# Sequence changes in a minibinder against a PBS lyase HEAT-like repeat protein

The target is a PBS lyase HEAT-like repeat protein from Methanomicrobiales.

Target sequence: MSLEWQGQEYSVLPRGGVYDLISAAQSGADSETRQRAVAALGKSGDPRAVRPVADLLYDADPEIRLASAIALGLLRSGRPVDDLVARLRDRTEHAAIREQAAVALTAIRSTGAVCGLREFAADGNEDDALRTRTENLLKGIGAKEMSSGP

Starting binder sequence: MDEEELRLAEEALEIMEEILRLAREGRFGEEFKEAFKRYLEIVKRLKERDGDEIKFDGIFLDFLDEIPPEDIIEEAEYEVKDLRDYIEYLKS

Predicted structure:
């Protein structure tokens, strides 16, 4: 393996291991340390990060929730698709985080992710601006039309 | 109807169901690795038809002895469900 963890900017982060980064993301001393650990997990591409980062979609700190959505899009596992759809559909959530959940779903691009995006965009009870953004994301990836009805 | 797409998806599902069975039995030897390689080959053909980049790649094989079995099982369970949904879509 020629790849090496490059977290030099994370002075409190443990050296050399994905589990050290997971611990820092869950329990780091401050928001910045936690955000940097989550970002490093997303960039790592390591499937062991998927569940811990998905759990952080429900963190009390909105900066951690945002970082987690970004990282899941980089990890591209389908396991958190339902969680990301829940973030997208949570009307009490910050608009930036809802949008980032949609972006992550387009990066994952599984059948479930595309279906969830289409159902959201087609739901007339959802925010018009976010529905339009979601439609544009779907068009940008050239997604096959999933028949859910006219 | 795209009959080749459906055939590839059905083959991928059959292989992933075998992978899931082996993972649940804790059997990560040569049978598992060969099944996973065959799965990746089929998914590559499916993605090439759509022009998409493959992300669920051989990284699991590189870290197989370090990844907890429950992570492998969960990934396989999602993939089985996702393939079944895709096949249903293709048949509609």
């Amino acid at each position: 393996m020629s790849l090496e963890w490059q977290g030099q900017e994370y002075s409190v982060l443990p050296r050399g291991g994905v589990y050290d980064l997971i611990s820092a993301a869950q329990s780091g001393a401050d928001s910045e340390t936690r955000q940097r650990a989550v970002a490093a997990l997303g960039k790592s591409g390591d499937p062991r990060a998927v569940r811990p980062v998905a759990d952080l979609l429900y963190d009390a700190d909105p900066e951690i929730r945002l970082a987690s959505a970004i990282a899941l899009g980089l990890l591209r596992s389908g396991r958190p698709v339902d969680d990301l759809v829940a973030r997208l559909r949570d009307r009490t959530e910050h608009a930036a985080i809802r949008e980032q959940a949609a972006v992550a779903l387009t990066a994952i691009r599984s059948t479930g992710a595309v279906c969830g995006l289409r159902e959201f965009a087609a739901d007339g009870n959802e925010d018009d601006a976010l529905r339009t953004r979601t439609e544009n994301l779907l068009k940008g990836i050239g997604a096959k039309e999933m028949s859910s009805g006219p | 109807m795209d009959e080749e797409e459906l055939r590839l998806a059905e083959e991928a599902l059959e292989i992933m169901e075998e992978i899931l069975r082996l993972a649940r039995e804790g059997r990560f030897g040569e049978e598992f690795k060969e099944a996973f390689k065959r799965y990746l080959e089929i998914v590559k053909r499916l993605k090439e038809r759509d022009g998409d980049e493959i992300k669920f790649d051989g990284i699991f094989l590189d870290f197989l002895d370090e990844i907890p079995p429950e992570d492998i099982i969960e990934e396989a369970e999602y993939e089985v469900k996702d393939l079944r949904d895709y096949i249903e879509y293709l048949k509609s």

All structures and outcomes are computed rather than measured, with each change judged by how a structure prediction model scores the interface.

## Variant 1: F60D, E66A, Y86M

Changing the binder by F60D, E66A and Y86M is predicted to weaken binding relative to the starting design, which is the first reference. In helix 3, D60 gives up the phenylalanine's packing on target P47, and A66 cannot form the salt bridge to target R48. In helix 4, M86 packs against target T111, which tyrosine only grazed. The helix 3 losses plausibly outweigh this gain.

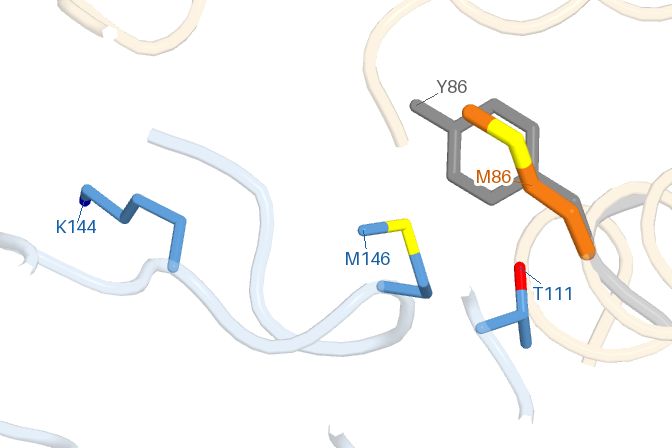
Y86M near target T111, K144 and M146, with the old side chain in gray, the new one in orange and target residues in blue. These views use one predicted model apiece and draw its polar contacts as dashes; the text counts only contacts that most of the models share.

## Variant 2: P68F

P68F, in the loop before helix 4, is expected to hurt. Phenylalanine packs on target R48 as proline did, but the binder shifts, and its D52 and E66 lose their salt bridges to target R109 and R48. Proline's compact, rigid ring may position the loop better.

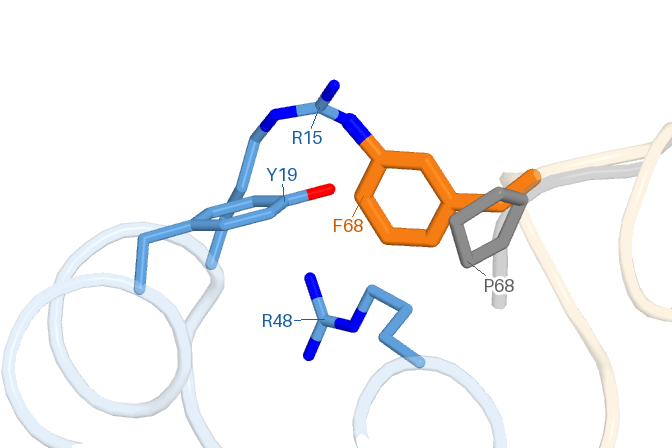
P68F with target R15, Y19 and R48, the old binder superimposed on the new pose.

## Variant 3: F63L, I67M, Y78S

With F63L, I67M and Y78S, the modelled interaction gets much weaker, and the binder has no reliable placement. In the reference, F63 grazes target R48 and I67 packs against it. Y78, in helix 4, lies against target G78, V81 and S110 and hydrogen-bonds to S110. Serine is too small to cover that surface, making Y78S the likeliest cause, though it is not isolated.

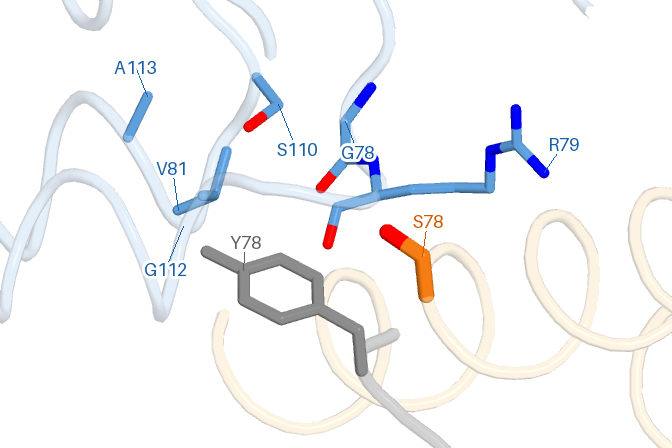
Y78S with target G78, R79, V81, S110, G112 and A113.

## Variant 4: K55L, F63D, Y78E

K55L, F63D and Y78E are predicted to impair binding severely. No dependable pose remains. Loop residue K55 had packed on target R76, while glutamate at 78 trades a broad aromatic ring for a charge beside nonpolar target V81. The result again suggests a need for Y78, although binder F63 changes in both variants that remove it.

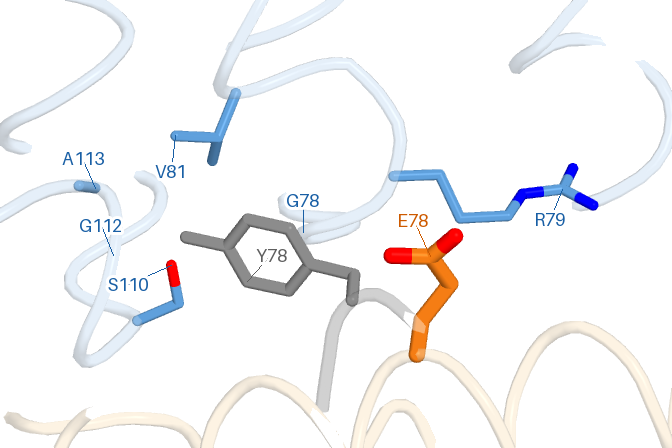
Y78E with target G78, R79, V81, S110, G112 and A113.

## Variant 5: D52L

D52L is predicted to strengthen binding. The loop aspartate packed on target R109 and formed a salt bridge with it, whereas leucine packs on target V114 and M146. As the pose adjusts, binder E53 gains a backbone-to-backbone hydrogen bond with target R109, and binder I67 leaves target R48. Hydrophobic packing, with a neighbor now holding R109, appears worth more than the original ion pair. This variant becomes the reference.

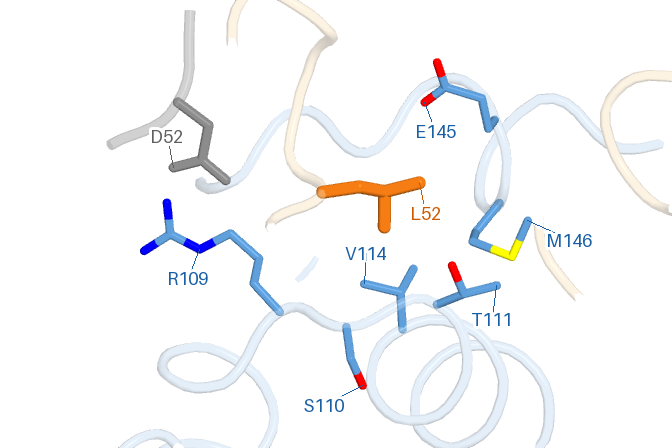
D52L with target R109, T111, V114 and M146, the old binder overlaid on the new pose.

## Variant 6: E66I, D82L, Y89D

The combination of E66I, D82L and Y89D is far inferior by the score, and the model cannot dock it with confidence. In the reference, E66 pairs with target R48, and Y89 packs on target E145 and M146. Binder D82, in helix 4, hydrogen-bonds to target T111 and to the backbone of T111 and G112. Aspartate suits backbone amides at the start of a helix, and leucine cannot accept such bonds, but any of the three changes could contribute.

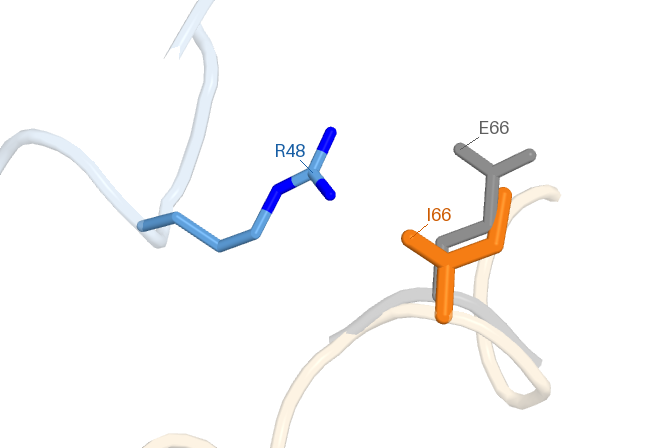
E66I with target R48, the variant placed on the earlier design's pose.

## Variant 7: E5S, D50E, E75P

E5S, D50E and E75P are expected to hurt greatly. The binder's position becomes uncertain. E5, in helix 1, had no consistent target contact, and loop residue D50 packed on target K144. E75 hydrogen-bonded to target S77 and formed a salt bridge with target R79. Proline can do neither and tends to distort helices, so it is the main suspect.

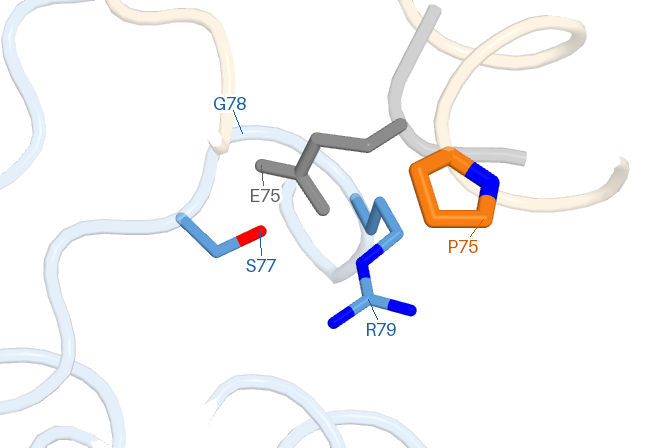
E75P with target S77, G78 and R79.

## Variant 8: L52M, K55G, Y89V

L52M, K55G and Y89V are predicted to improve binding greatly. M52 keeps the packing on target V114 and touches T111 in place of M146. K55 had hydrogen-bonded to the backbone of target I108 but put a positive charge near target R76, and glycine does neither. V89 drops the tyrosine's contacts with target E145 and M146 and only brushes T111. The binder shifts, and its E66 loses the salt bridge to target R48.

Relief of charge repulsion and a better-seated loop may explain the gain, but no single change can be credited. All three carry forward in the new reference.

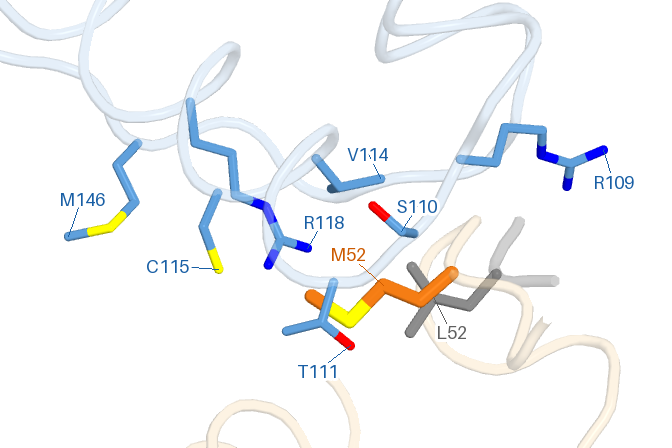
L52M with target R109, T111, V114, C115 and M146.

## Variant 9: Y86H

The modelled interaction gets weaker with Y86H. Histidine packs on and hydrogen-bonds to target T111, which tyrosine scarcely reached. However, the pose moves, and binder M52 loses T111 while binder E53 loses its salt bridge to target R109. These losses seem to outweigh the new contacts, including a restored salt bridge from binder E66 to target R48.

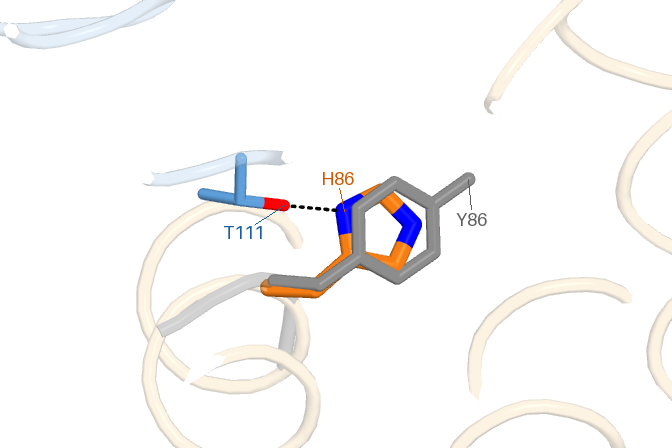
Y86H with target T111, the old binder superimposed on the new pose.

## Variant 10: E53D, F56A, I59R

Together, E53D, F56A and I59R are predicted to weaken binding sharply. E53 held target R109 through both a backbone hydrogen bond and a salt bridge. The shorter D53 still packs there but loses both bonds, pairing with target R76 instead. R59 packs on target G45, and binder Y78 slips off target V81. Neither residue at 56 steadily touches the target, so any effect of F56A is probably indirect.

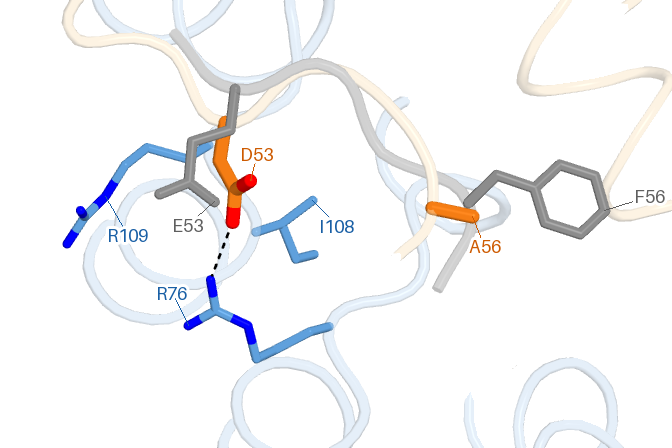
E53D and F56A with target R76, I108 and R109.

## Variant 11: D50N, P68G, Y86W

D50N, P68G and Y86W give a design that is inferior by the score. N50 keeps only a faint contact with target K144, G68 abandons the packing on target R48, and W86 packs on target T111. Binder G51 also loses its backbone hydrogen bond to target R109. A more flexible loop at 68 may add to the cost of the lost contacts.

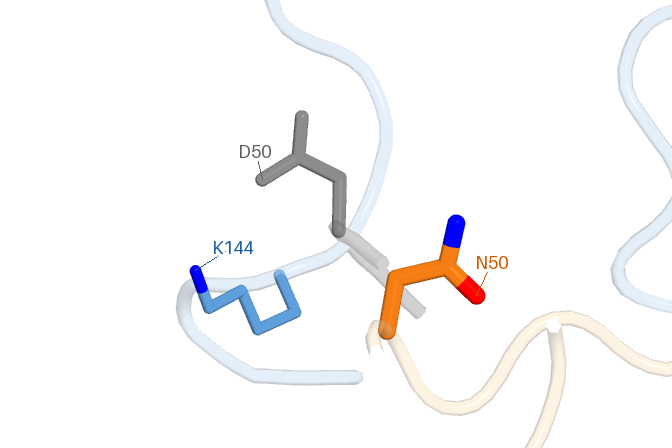
D50N with target K144, the old binder overlaid on the new pose.

## Variant 12: I59R, I67L, Y86H

I59R, I67L and Y86H leave predicted binding about the same. R59 hydrogen-bonds to the backbone of target G45 but approaches the like-charged target R76. L67 extends its packing from target P47 to R48, and H86 again bonds to target T111. Binder G51, M52 and E66 each lose a contact, so gains and losses may cancel. The salt bridge from binder E53 to target R109 survives, unlike with Y86H alone. The reference stays.

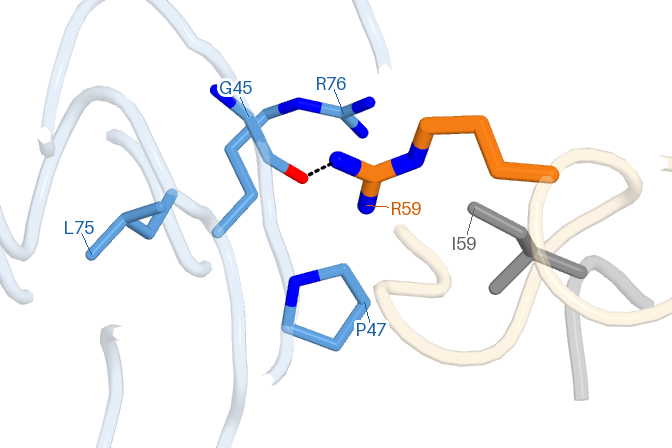
I59R with target G45, P47, L75 and R76.

## Variant 13: E53D

On its own, E53D is predicted to impair binding. The backbone hydrogen bond, packing and salt bridge with target R109 give way to glancing contacts as the binder shifts. Because the charge is unchanged, glutamate's extra methylene probably provides the reach needed to hold the arginine while the backbones stay paired.

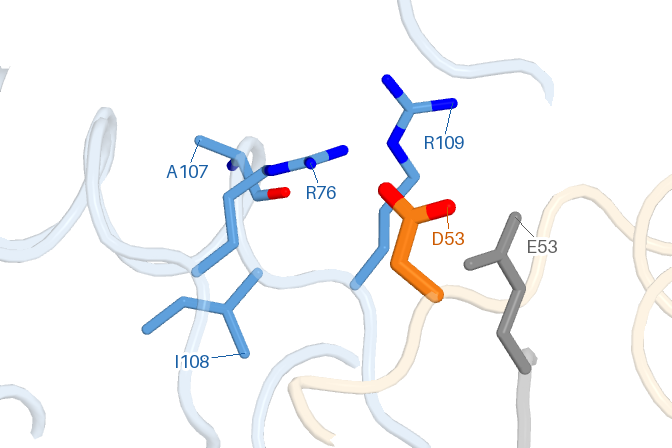
E53D with target R76, A107, I108 and R109.

## Variant 14: I59R, I67L, K81R

I59R and I67L, now joined by K81R, are expected to hurt. R59 again bonds to the backbone of target G45, and L67 packs on target P47 and R48. In helix 4, R81 forms a salt bridge with the target's D82, where lysine had no stable contact. Binder F63 also gains packing, but binder E53 loses its salt bridge to target R109, which may matter more than these additions.

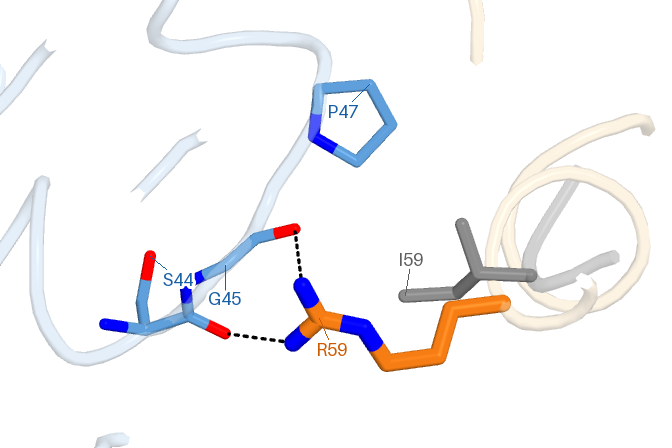
I59R with target S44, G45 and P47.

## Variant 15: G51K, E66Q, Y86T

With G51K, E66Q and Y86T, the modelled interaction weakens. Q66 preserves the backbone hydrogen bond to target R48, and T86 adds a bond to target T111. However, K51 loses glycine's backbone bond to target R109, binder E53 loses its own, and binder M52 leaves target T111 and V114. The loop may need a conformation that glycine adopts more easily than lysine.

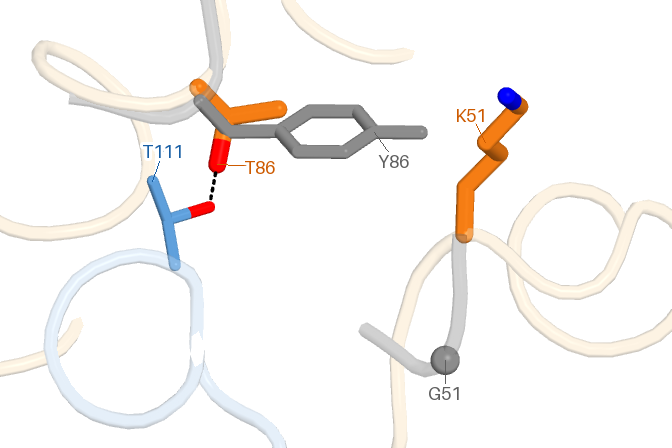
G51K and Y86T with target T111, the old binder superimposed on the new pose.

## Variant 16: G58A

G58A, in helix 3, is predicted to weaken binding. Neither residue makes a steady target contact, so direct contacts do not explain the result. The pose shifts, costing the G51 backbone bond and E53 salt bridge to target R109, as well as the packing of M52 on target T111. The added methyl group may disturb the preceding loop indirectly.

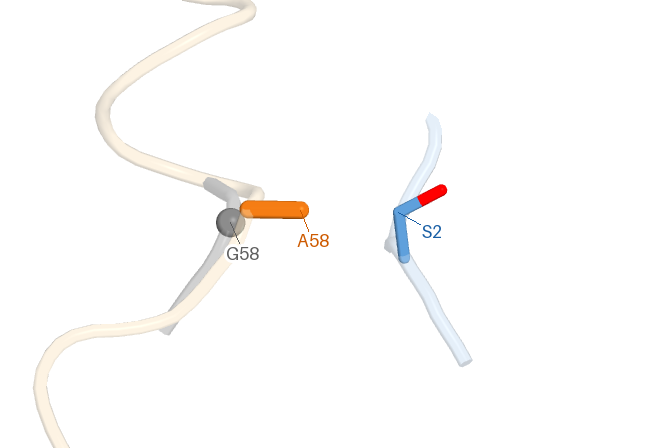
G58A with target S2, the old binder overlaid on the new pose.

## Variant 17: I59V, I67M, E75H

By the score, I59V, I67M and E75H make a far inferior design. V59, like isoleucine, only skims target G45 and P47, while M67 moves from target P47 to R48. H75 loses both the hydrogen bond to target S77 and the salt bridge to target R79. Binder G51 and P68 also lose their contacts, although binder E66 regains its salt bridge. Removing the charge at 75 is a likely contributor, consistent with variant 7.

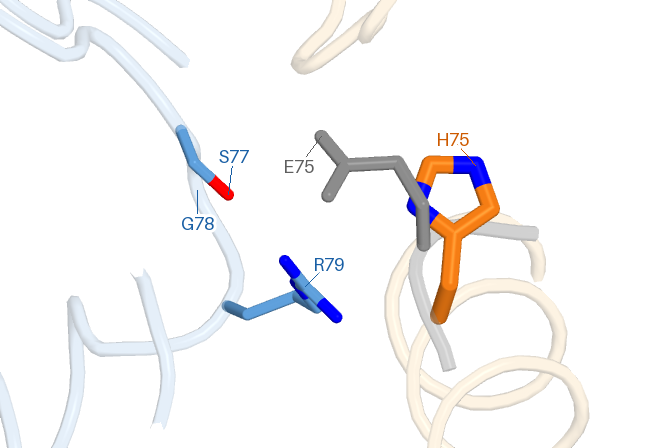
E75H with target S77, G78 and R79.

## Final design and what the target favors

The best design is variant 8, which differs from the start by D52M, K55G and Y89V. It has a confidently modelled interface and is predicted to bind much more strongly than the starting design.

Final binder sequence: MDEEELRLAEEALEIMEEILRLAREGRFGEEFKEAFKRYLEIVKRLKERDGMEIGFDGIFLDFLDEIPPEDIIEEAEYEVKDLRDYIEVLKS

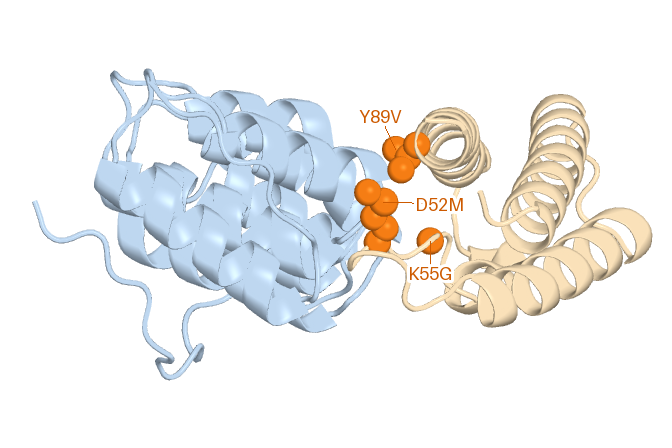
The whole final complex, with the target in pale blue, the binder in pale orange and side chains that differ from the start as orange spheres.

The predictions favor a binder loop fitted closely to target R109, T111 and V114. This calls for a hydrophobic residue at 52 and glutamate at 53, whose backbone joins that of G51 in bonding to R109. Glycine is favored over alanine at 58, and glycine at 55 avoids a positive charge beside target R76, though that change is never tested alone.

On helix 4, the favored pattern is acidic side chains flanking an aromatic one. Binder D71, E74 and E75 pair with target R79, and E74 also with target R51. Binder Y78 covers target G78, V81 and S110, while binder D82 bonds to the backbone of target T111 and G112. Every variant altering 75, 78 or 82 is predicted to be far worse, although each carries other changes too. At target P47 and R48, the predictions favor nonpolar packing from binder F60, I67 and P68.

The changes to avoid are shortening E53, putting a bulky ring at 68 and stripping these helix 4 contacts. Extra contacts from 59, 81 or 86 bring no predicted gain in the variants tried, and they often come with a looser hold on target R109.